# Changing a minibinder's contacts with a cyanobacterial SH3b protein

A tyrosine on one strand of the target offered a binder both an aromatic ring to lean against and a hydrogen-bonding partner. The target was an SH3b domain-containing protein from Cyanophyceae, and the binder was a 68-residue minibinder. All structures and binding effects described here were predicted by computation, and none was measured.

Target sequence: MKASVLSGLAVALMSSLFSQPVHAEMLTLGEASGGQLVRLDTQSIQRNGGGASWWSGFTYYLGNERINAGAHCGRGIWEVDGQEYSPQSQATRNMLKVVCSARHIRPMEDMGFVLVFDPPSNVRSSPGGNVKCTLEDMQVVSVYVEPENGWYMTNACGGRGWIHETQIRTFR

Starting binder sequence: MIKYLKEFKKFLSKHGVDFKSVLKEAGGTDLDASDDISLEELNEITFRLGKKNAELVLDFMDKIKKKQ

A model of the two together, with the target as the first chain:
């Protein structure tokens, strides 16, 4: 005798799993020298000007304080309301490195921007091959989105390079 | 200034690719390519290229670096 009767309860496949919030991406960078949490609005990053005089606008949070700033990447500083600041903590050093490597540009359909989130991170001459260069800073790099066994093609070393998926996070 | 433009055009041509099509895909015009091109500029245009053309530019850069 077979009791197959009560399997009709194929329930709870109600799915809102693909509902995604539409909001700015916050990158938590750690504490500033004063102990305040540094968070970067990654979607606020916008390059301005051209040639040697370019600068990068961005919004960050120091604790609960929302701050609009401009990075002078060639000088390694940022400016808020006419005041210049140099990074005094790893969090603010990383903030400036991310701001200065990010692009405000529409991505190609087969590429993406990713964060090298825990340097040093090796870029290799082939998937799993010899080290071509080492990325020493937290930074935004571009990759082609189709991996090869967990390896992404990147131009981060100049020329053709490969970075492993464990070294990168999505960046928005 | 180092002159890579003629070598780059030759490299593309050997692979059946026209320089003007790469420049157009990268968002440039013939007027924007009036001078020469640096390795740094070549690396930057891959940012705006599909994978196939980007691979050619990146391979050219690697070839040039090995000769220097």
């Amino acid at each position: 005798m077979k009791a197959s009767v009560l399997s009709g309860l194929a329930v709870a496949l109600m799915s809102s799993l693909f509902s995604q919030p539409v909001h700015a991406e916050m990158l938590t960078l750690g504490e500033a020298s004063g102990g305040q949490l540094v968070r970067l609005d990654t979607q606020s990053i916008q390059r301005n000007g051209g040639g040697a005089s370019w600068w990068s606008g961005f919004t960050y949070y120091l604790g609960n304080e929302r701050i609009n700033a401009g990075a002078h990447c060639g000088r390694g500083i940022w400016e808020v309301d006419g005041q210049e600041y140099s990074p005094q903590s790893q969090a603010t050093r990383n903030m400036l490195k991310v701001v200065c490597s990010a692009r405000h540009i529409r991505p190609m359909e087969d590429m993406g921007f990713v964060l090298v989130f825990d340097p040093p991170s090796n870029v290799r001459s082939s998937p799993g091959g010899n080290v071509k260069c080492t990325l020493e800073d937290m930074q935004v790099v571009s990759v082609y989105v189709e991996p090869e066994n967990g390896w992404y093609m990147t131009n981060a070393c100049g020329g053709r390079g490969w970075i492993h998926e464990t070294q990168i996070r999505t960046f928005r | 200034m180092i002159k890579y433009l003629k070598e780059f055009k030759k490299f593309l041509s050997k692979h059946g690719v026209d320089f003007k099509s790469v420049l157009k895909e990268a968002g440039g015009t013939d007027l924007d390519a009036s001078d020469d091109i640096s390795l740094e500029e070549l690396n930057e245009i891959t940012f705006r290229l599909g994978k196939k053309n980007a691979e050619l530019v990146l391979d050219f850069m690697d070839k040039i670096k090995k000769k220097q």

Binder helices 3 and 4 met around that tyrosine, Tyr144. On helix 3, Phe47 lay against a largely nonpolar target patch, and Glu44 paired with target Arg103. Helix 4 ran past target Met153 and along the loop containing Asn155 and Arg160. Each mutant was made from and compared with the baseline, the best design up to that point.

## Leu58→Phe and Met61→Ile

Together, Leu58→Phe and Met61→Ile left the predicted stability of the complex about the same. On helix 4, Phe58 kept leucine's contacts with target Asn155, Gly159 and Arg160 and also reached Met153, while residue 61 moved from target Gly158 to Gly159. Contacts elsewhere were both gained and lost, perhaps offsetting one another. The starting design remained the baseline.

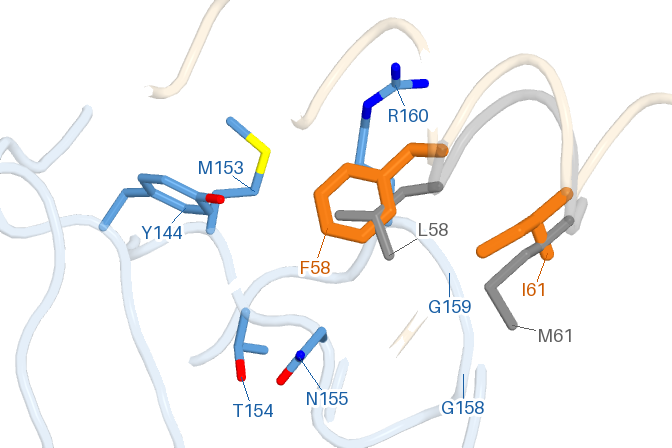
Leu58→Phe and Met61→Ile, with old side chains in gray, new ones in orange, and target residues including Met153, Gly159 and Arg160 in blue. Throughout, dashed lines are the polar contacts of just the one model drawn; the text goes by what most predictions agree on, which may be fewer bonds.

## Phe47→Gly and Asp62→Ala

The mutant combining Phe47→Gly and Asp62→Ala was predicted to destabilize the complex greatly. Phe47 had covered target Arg103, Ile105, Met111, Phe113 and Ser142, and Asp62 had formed a salt bridge with target Lys132. No reliable binding arrangement emerged without them. Because both helices lost a contacting group at once, neither change could be blamed alone.

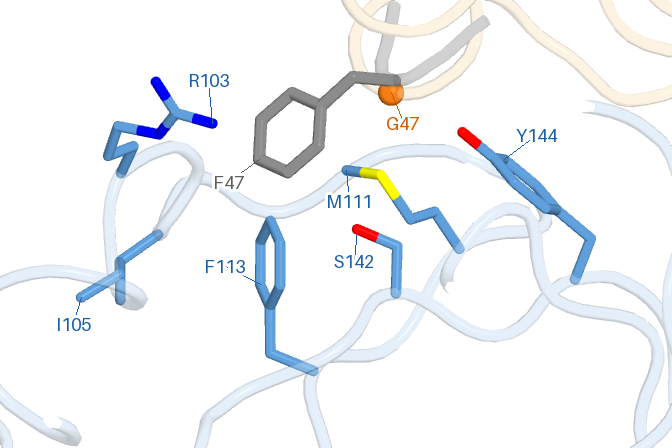
Phe47→Gly beside target Arg103, Ile105, Met111, Phe113 and Ser142.

## Leu58→Asp

Leu58→Asp was predicted to destabilize the complex. The aspartate formed a salt bridge with target Arg160 and a hydrogen bond to its backbone, but gave up the packing against Asn155 and Gly159. The binder shifted, making some new contacts while its Thr46 lost hydrogen bonds to target Tyr144 and Asn155. The new charge pair apparently could not replace leucine's nonpolar fit.

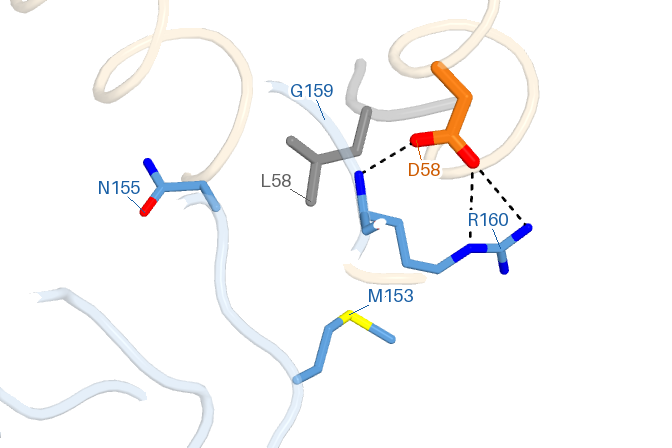
Leu58→Asp with target Met153, Asn155, Gly159 and Arg160.

## Phe47→Ile

Phe47→Ile was predicted to stabilize the complex, and this mutant became the baseline. Isoleucine still touched target Arg103, Ile105 and Met111, although it no longer reached Phe113 or Ser142. The contacts alone did not explain the gain. One possibility is that a compact, branched side chain fitted this patch more comfortably than a ring.

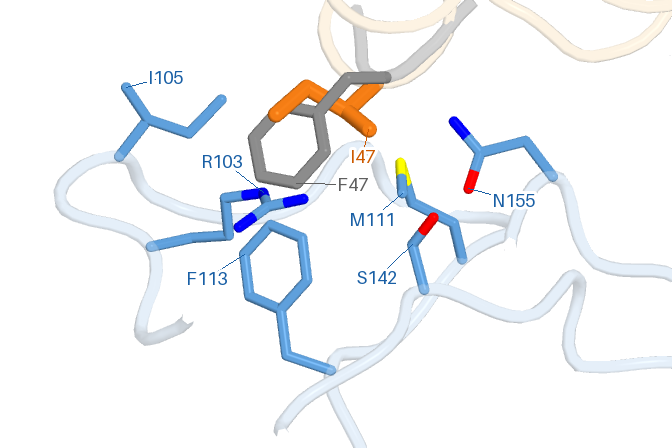
Phe47→Ile among target Arg103, Ile105, Met111, Phe113 and Ser142.

## Leu58→Asp in the presence of Ile47

On the new baseline, Leu58→Asp was predicted to destabilize the complex severely. Leucine had rested against target Asn155, Gly159 and Arg160, and this time the mutant could not be placed with confidence. Both backgrounds thus disfavored aspartate, plausibly because a charged group pays heavily to shed its water in a packed position.

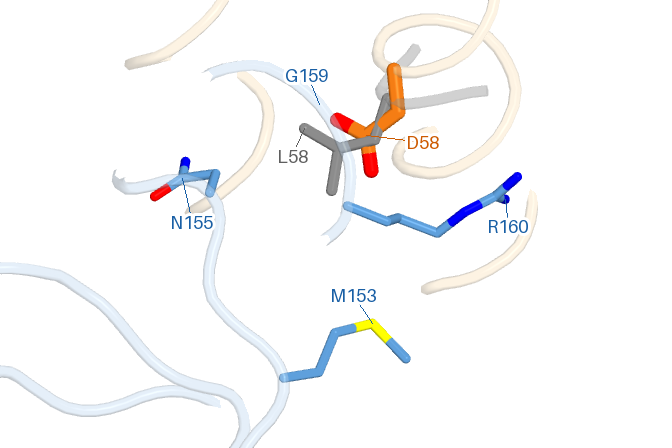
Leu58→Asp near target Asn155, Gly159 and Arg160.

## Lys51→Glu

A large predicted destabilization followed Lys51→Glu. This helix 4 lysine had lain against target Tyr144 and Met153, with its backbone hydrogen-bonded to Asp110. The mutant gave no dependable model, but reversing the charge near the target's acidic Asp110 and Glu146 may have introduced repulsion.

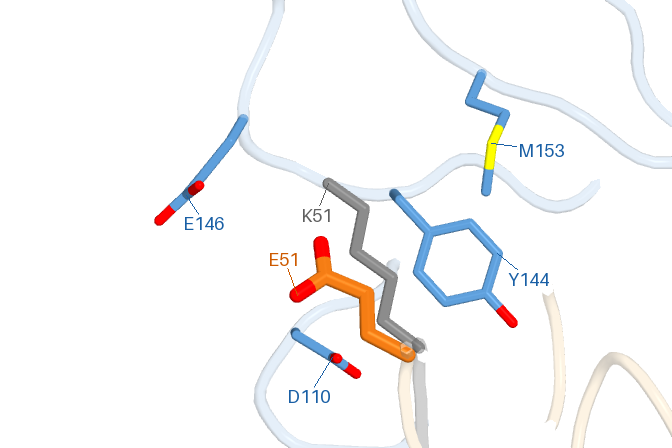
Lys51→Glu laid onto the earlier design's pose, with target Asp110, Tyr144, Glu146 and Met153.

## Thr46→Ile

The change Thr46→Ile was predicted to destabilize the complex. Threonine, on helix 3, had hydrogen-bonded to target Asn155 and, through its backbone, to Tyr144. Isoleucine, similarly branched but lacking a hydroxyl, merely rested against Asn155. Binder Asn43 gained a hydrogen bond to that residue, which seemingly did not compensate.

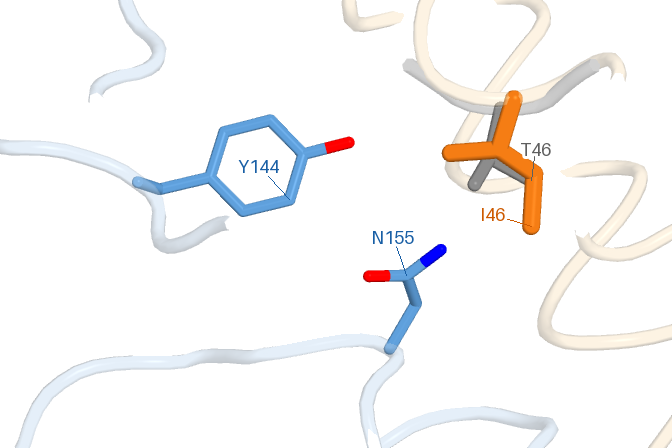
Thr46→Ile beside target Tyr144 and Asn155.

## Leu49→Ile and Lys51→His

Pairing Leu49→Ile with Lys51→His was predicted to destabilize the complex strongly. In the binder's connecting loop, Leu49 had grazed target Met108 and Tyr144, whereas Ile49 grazed only Met108. His51 hydrogen-bonded to target Asp110 and still touched Tyr144, but lost Met153, and binder Thr46 lost its backbone bond to Tyr144. The shorter, mostly neutral histidine may have replaced lysine poorly, though its effect was not isolated.

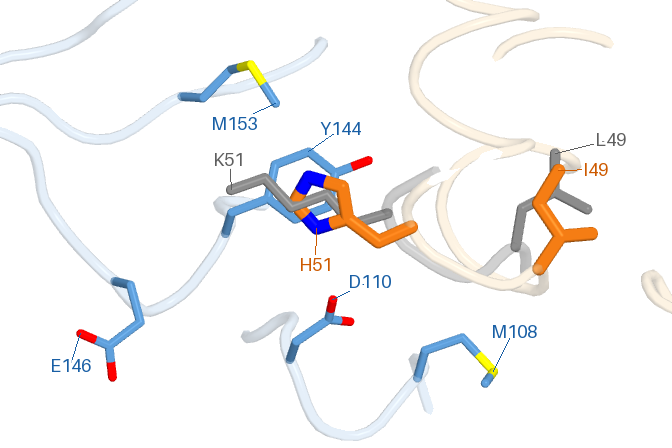
Lys51→His and Leu49→Ile with target Met108, Asp110, Tyr144 and Met153.

## Gly50→Phe

With Gly50→Phe, the complex was predicted to be greatly destabilized. This loop glycine had only brushed target Met108 and Asp110, so lost contacts hardly explained why the mutant had no trustworthy pose. The ring may have lacked room, or the loop may have needed backbone angles that glycine adopts most easily.

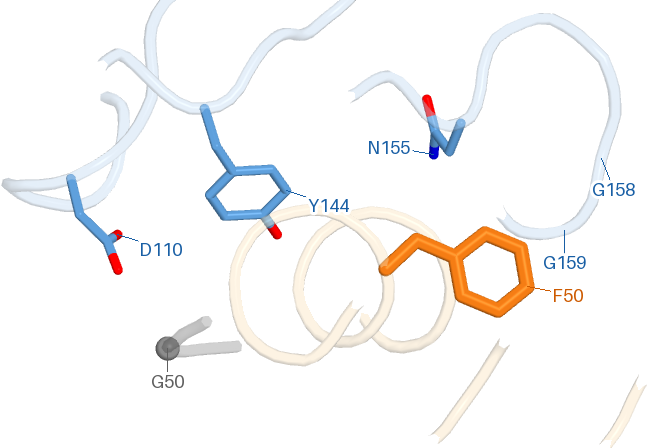
Gly50→Phe laid onto the earlier design's pose, with target residues including Asp110 and Tyr144.

## Leu49→Asn and Lys51→Arg

Leu49→Asn with Lys51→Arg made little difference to predicted stability, and neither was carried forward. Asn49 stayed at the fringe of the interface. Arg51 preserved lysine's contacts with target Asp110, Tyr144 and Met153 and added a hydrogen bond to the backbone of Glu146, suggesting that another long, positive side chain suited this position. Elsewhere, binder Leu58 reached Met153, but binder Asn43 traded its earlier contacts with target Asn155 for a different hydrogen bond, and binder Arg48 approached the like-charged target Arg103.

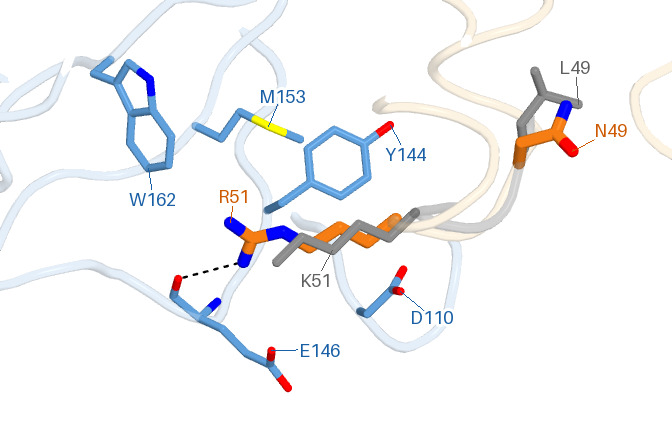
Lys51→Arg and Leu49→Asn with target Asp110, Tyr144, Glu146 and Met153.

## Asp62→Asn

Asp62→Asn was predicted to destabilize the complex. The amide kept the hydrogen bond to the backbone of target Arg160, but the salt bridge to Lys132 became an ordinary hydrogen bond, and contact with Gly159 disappeared. Since the two side chains are nearly the same size, the comparison pointed to a role for the negative charge.

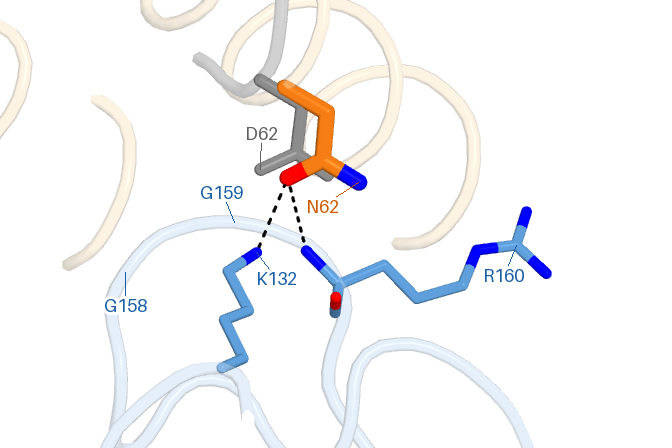
Asp62→Asn beside target Lys132, Gly159 and Arg160.

## Leu58→Ser

The prediction for Leu58→Ser was a severe destabilization. The mutant could not be positioned reliably, and a small, polar serine probably could not fill leucine's place against target Asn155, Gly159 and Arg160. Alongside the aspartate results and the tolerated phenylalanine mutant, this suggested a need for nonpolar bulk.

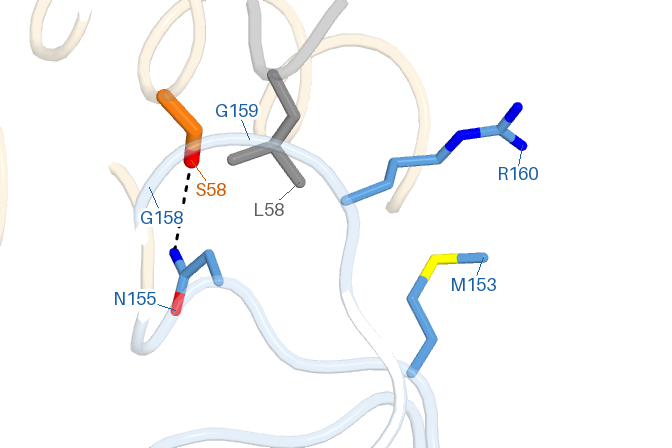
Leu58→Ser with target Met153, Asn155, Gly159 and Arg160.

## Asp62→Glu

Asp62→Glu was predicted to destabilize the complex greatly. Glutamate retained both the salt bridge to target Lys132 and the bond to the Arg160 backbone, but lost contact with Gly159. Binder Arg48 and Leu58 parted from target Ile105 and Asn155, respectively, and binder Lys65 came close to the positive Lys132. Accommodating the extra methylene group may have disturbed the wider interface, so charge alone seemed insufficient.

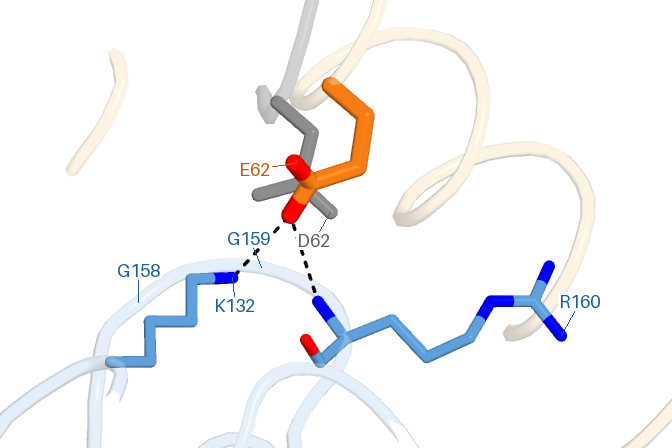
Asp62→Glu beside target Lys132, Gly158, Gly159 and Arg160.

## Glu55→Ile and Met61→Ile

Together, Glu55→Ile and Met61→Ile were predicted to stabilize the complex, and both joined Ile47 in the baseline. On helix 4, Ile55 gave up a salt bridge with target Arg160 but still packed against it and Met153. Ile61 touched target Gly159, where methionine had also touched Gly158.

A nonpolar residue at 55 may have suited Met153 and the hydrocarbon part of Arg160, whose charge still had a partner in binder Asp59. However, neither change was tested alone, so the credit belonged to the pair.

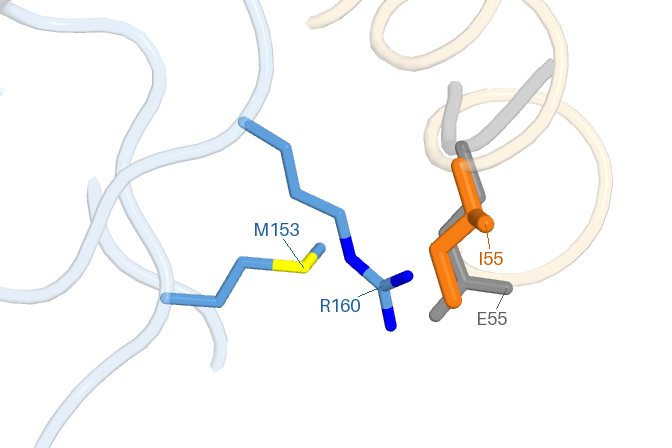
Glu55→Ile with target Met153 and Arg160.

## Asn53→His

Predicted stability was essentially unchanged by Asn53→His, and the baseline kept its asparagine. Although this position lay on helix 4, neither side chain made a persistent contact with the target, which probably accounted for the neutral result.

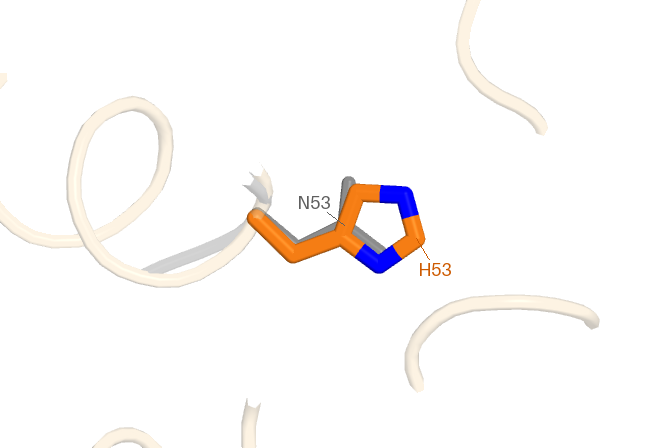
Asn53→His, with no target residue close enough to be drawn.

## Glu44→Lys and Asp62→Glu

Combining Glu44→Lys with Asp62→Glu was predicted to destabilize the complex strongly. Lys44 lost the salt bridge to target Arg103 and found no lasting partner. Glu62 still paired with target Lys132, but lost Gly159 and the bond to the Arg160 backbone. Binder Thr46 also lost its backbone bond to target Tyr144, and Ile55 its contact with Arg160. Asp62→Glu had already been very unfavorable alone, so the cost of Glu44→Lys remained uncertain.

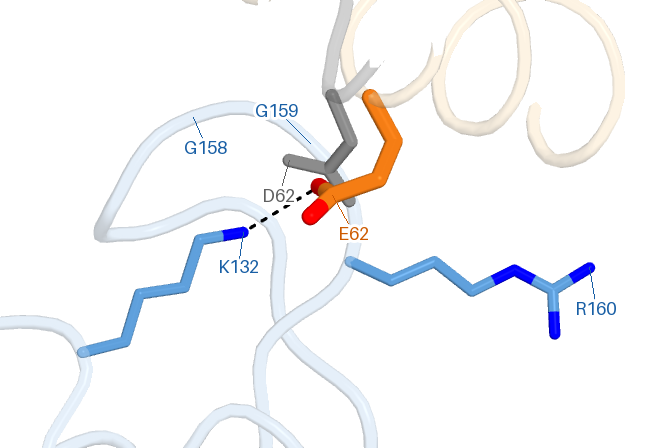
Asp62→Glu near target Lys132, Gly159 and Arg160.

## The design with Phe47→Ile, Glu55→Ile and Met61→Ile

The best design carried these three isoleucines. It was predicted to form a far more stable complex than the starting binder, and its interface was modelled with confidence.

Final binder sequence: MIKYLKEFKKFLSKHGVDFKSVLKEAGGTDLDASDDISLEELNEITIRLGKKNAILVLDFIDKIKKKQ

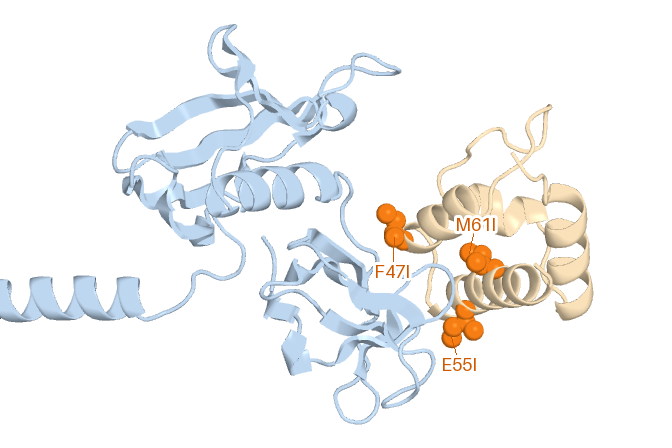
The whole final complex, with the target in pale blue, the binder in pale orange, and side chains that differ from the start as orange spheres.

## What the predictions favored

The predictions favored nonpolar packing from both helices. Binder position 47 did better with isoleucine than phenylalanine against target Arg103, Ile105 and Met111, while position 58 called for a bulky nonpolar residue such as leucine against Asn155, Gly159 and Arg160. Isoleucines at 55 and 61 were favored as a pair.

The polar positions were also selective. The models preferred threonine at 46 for hydrogen bonding to target Asn155 and Tyr144, a long, positive side chain at 51 across Tyr144 and Met153, and aspartate specifically at 62, between Lys132 and the Arg160 backbone. Binder Glu44 and Asp59 supplied salt bridges to target Arg103 and Arg160, although neither was tested alone.

The changes to avoid, by these predictions, were a small polar or acidic residue at 58, a negative charge at 51, loss of the hydroxyl at 46, a bulky ring in place of Gly50, and either neutralizing or lengthening Asp62.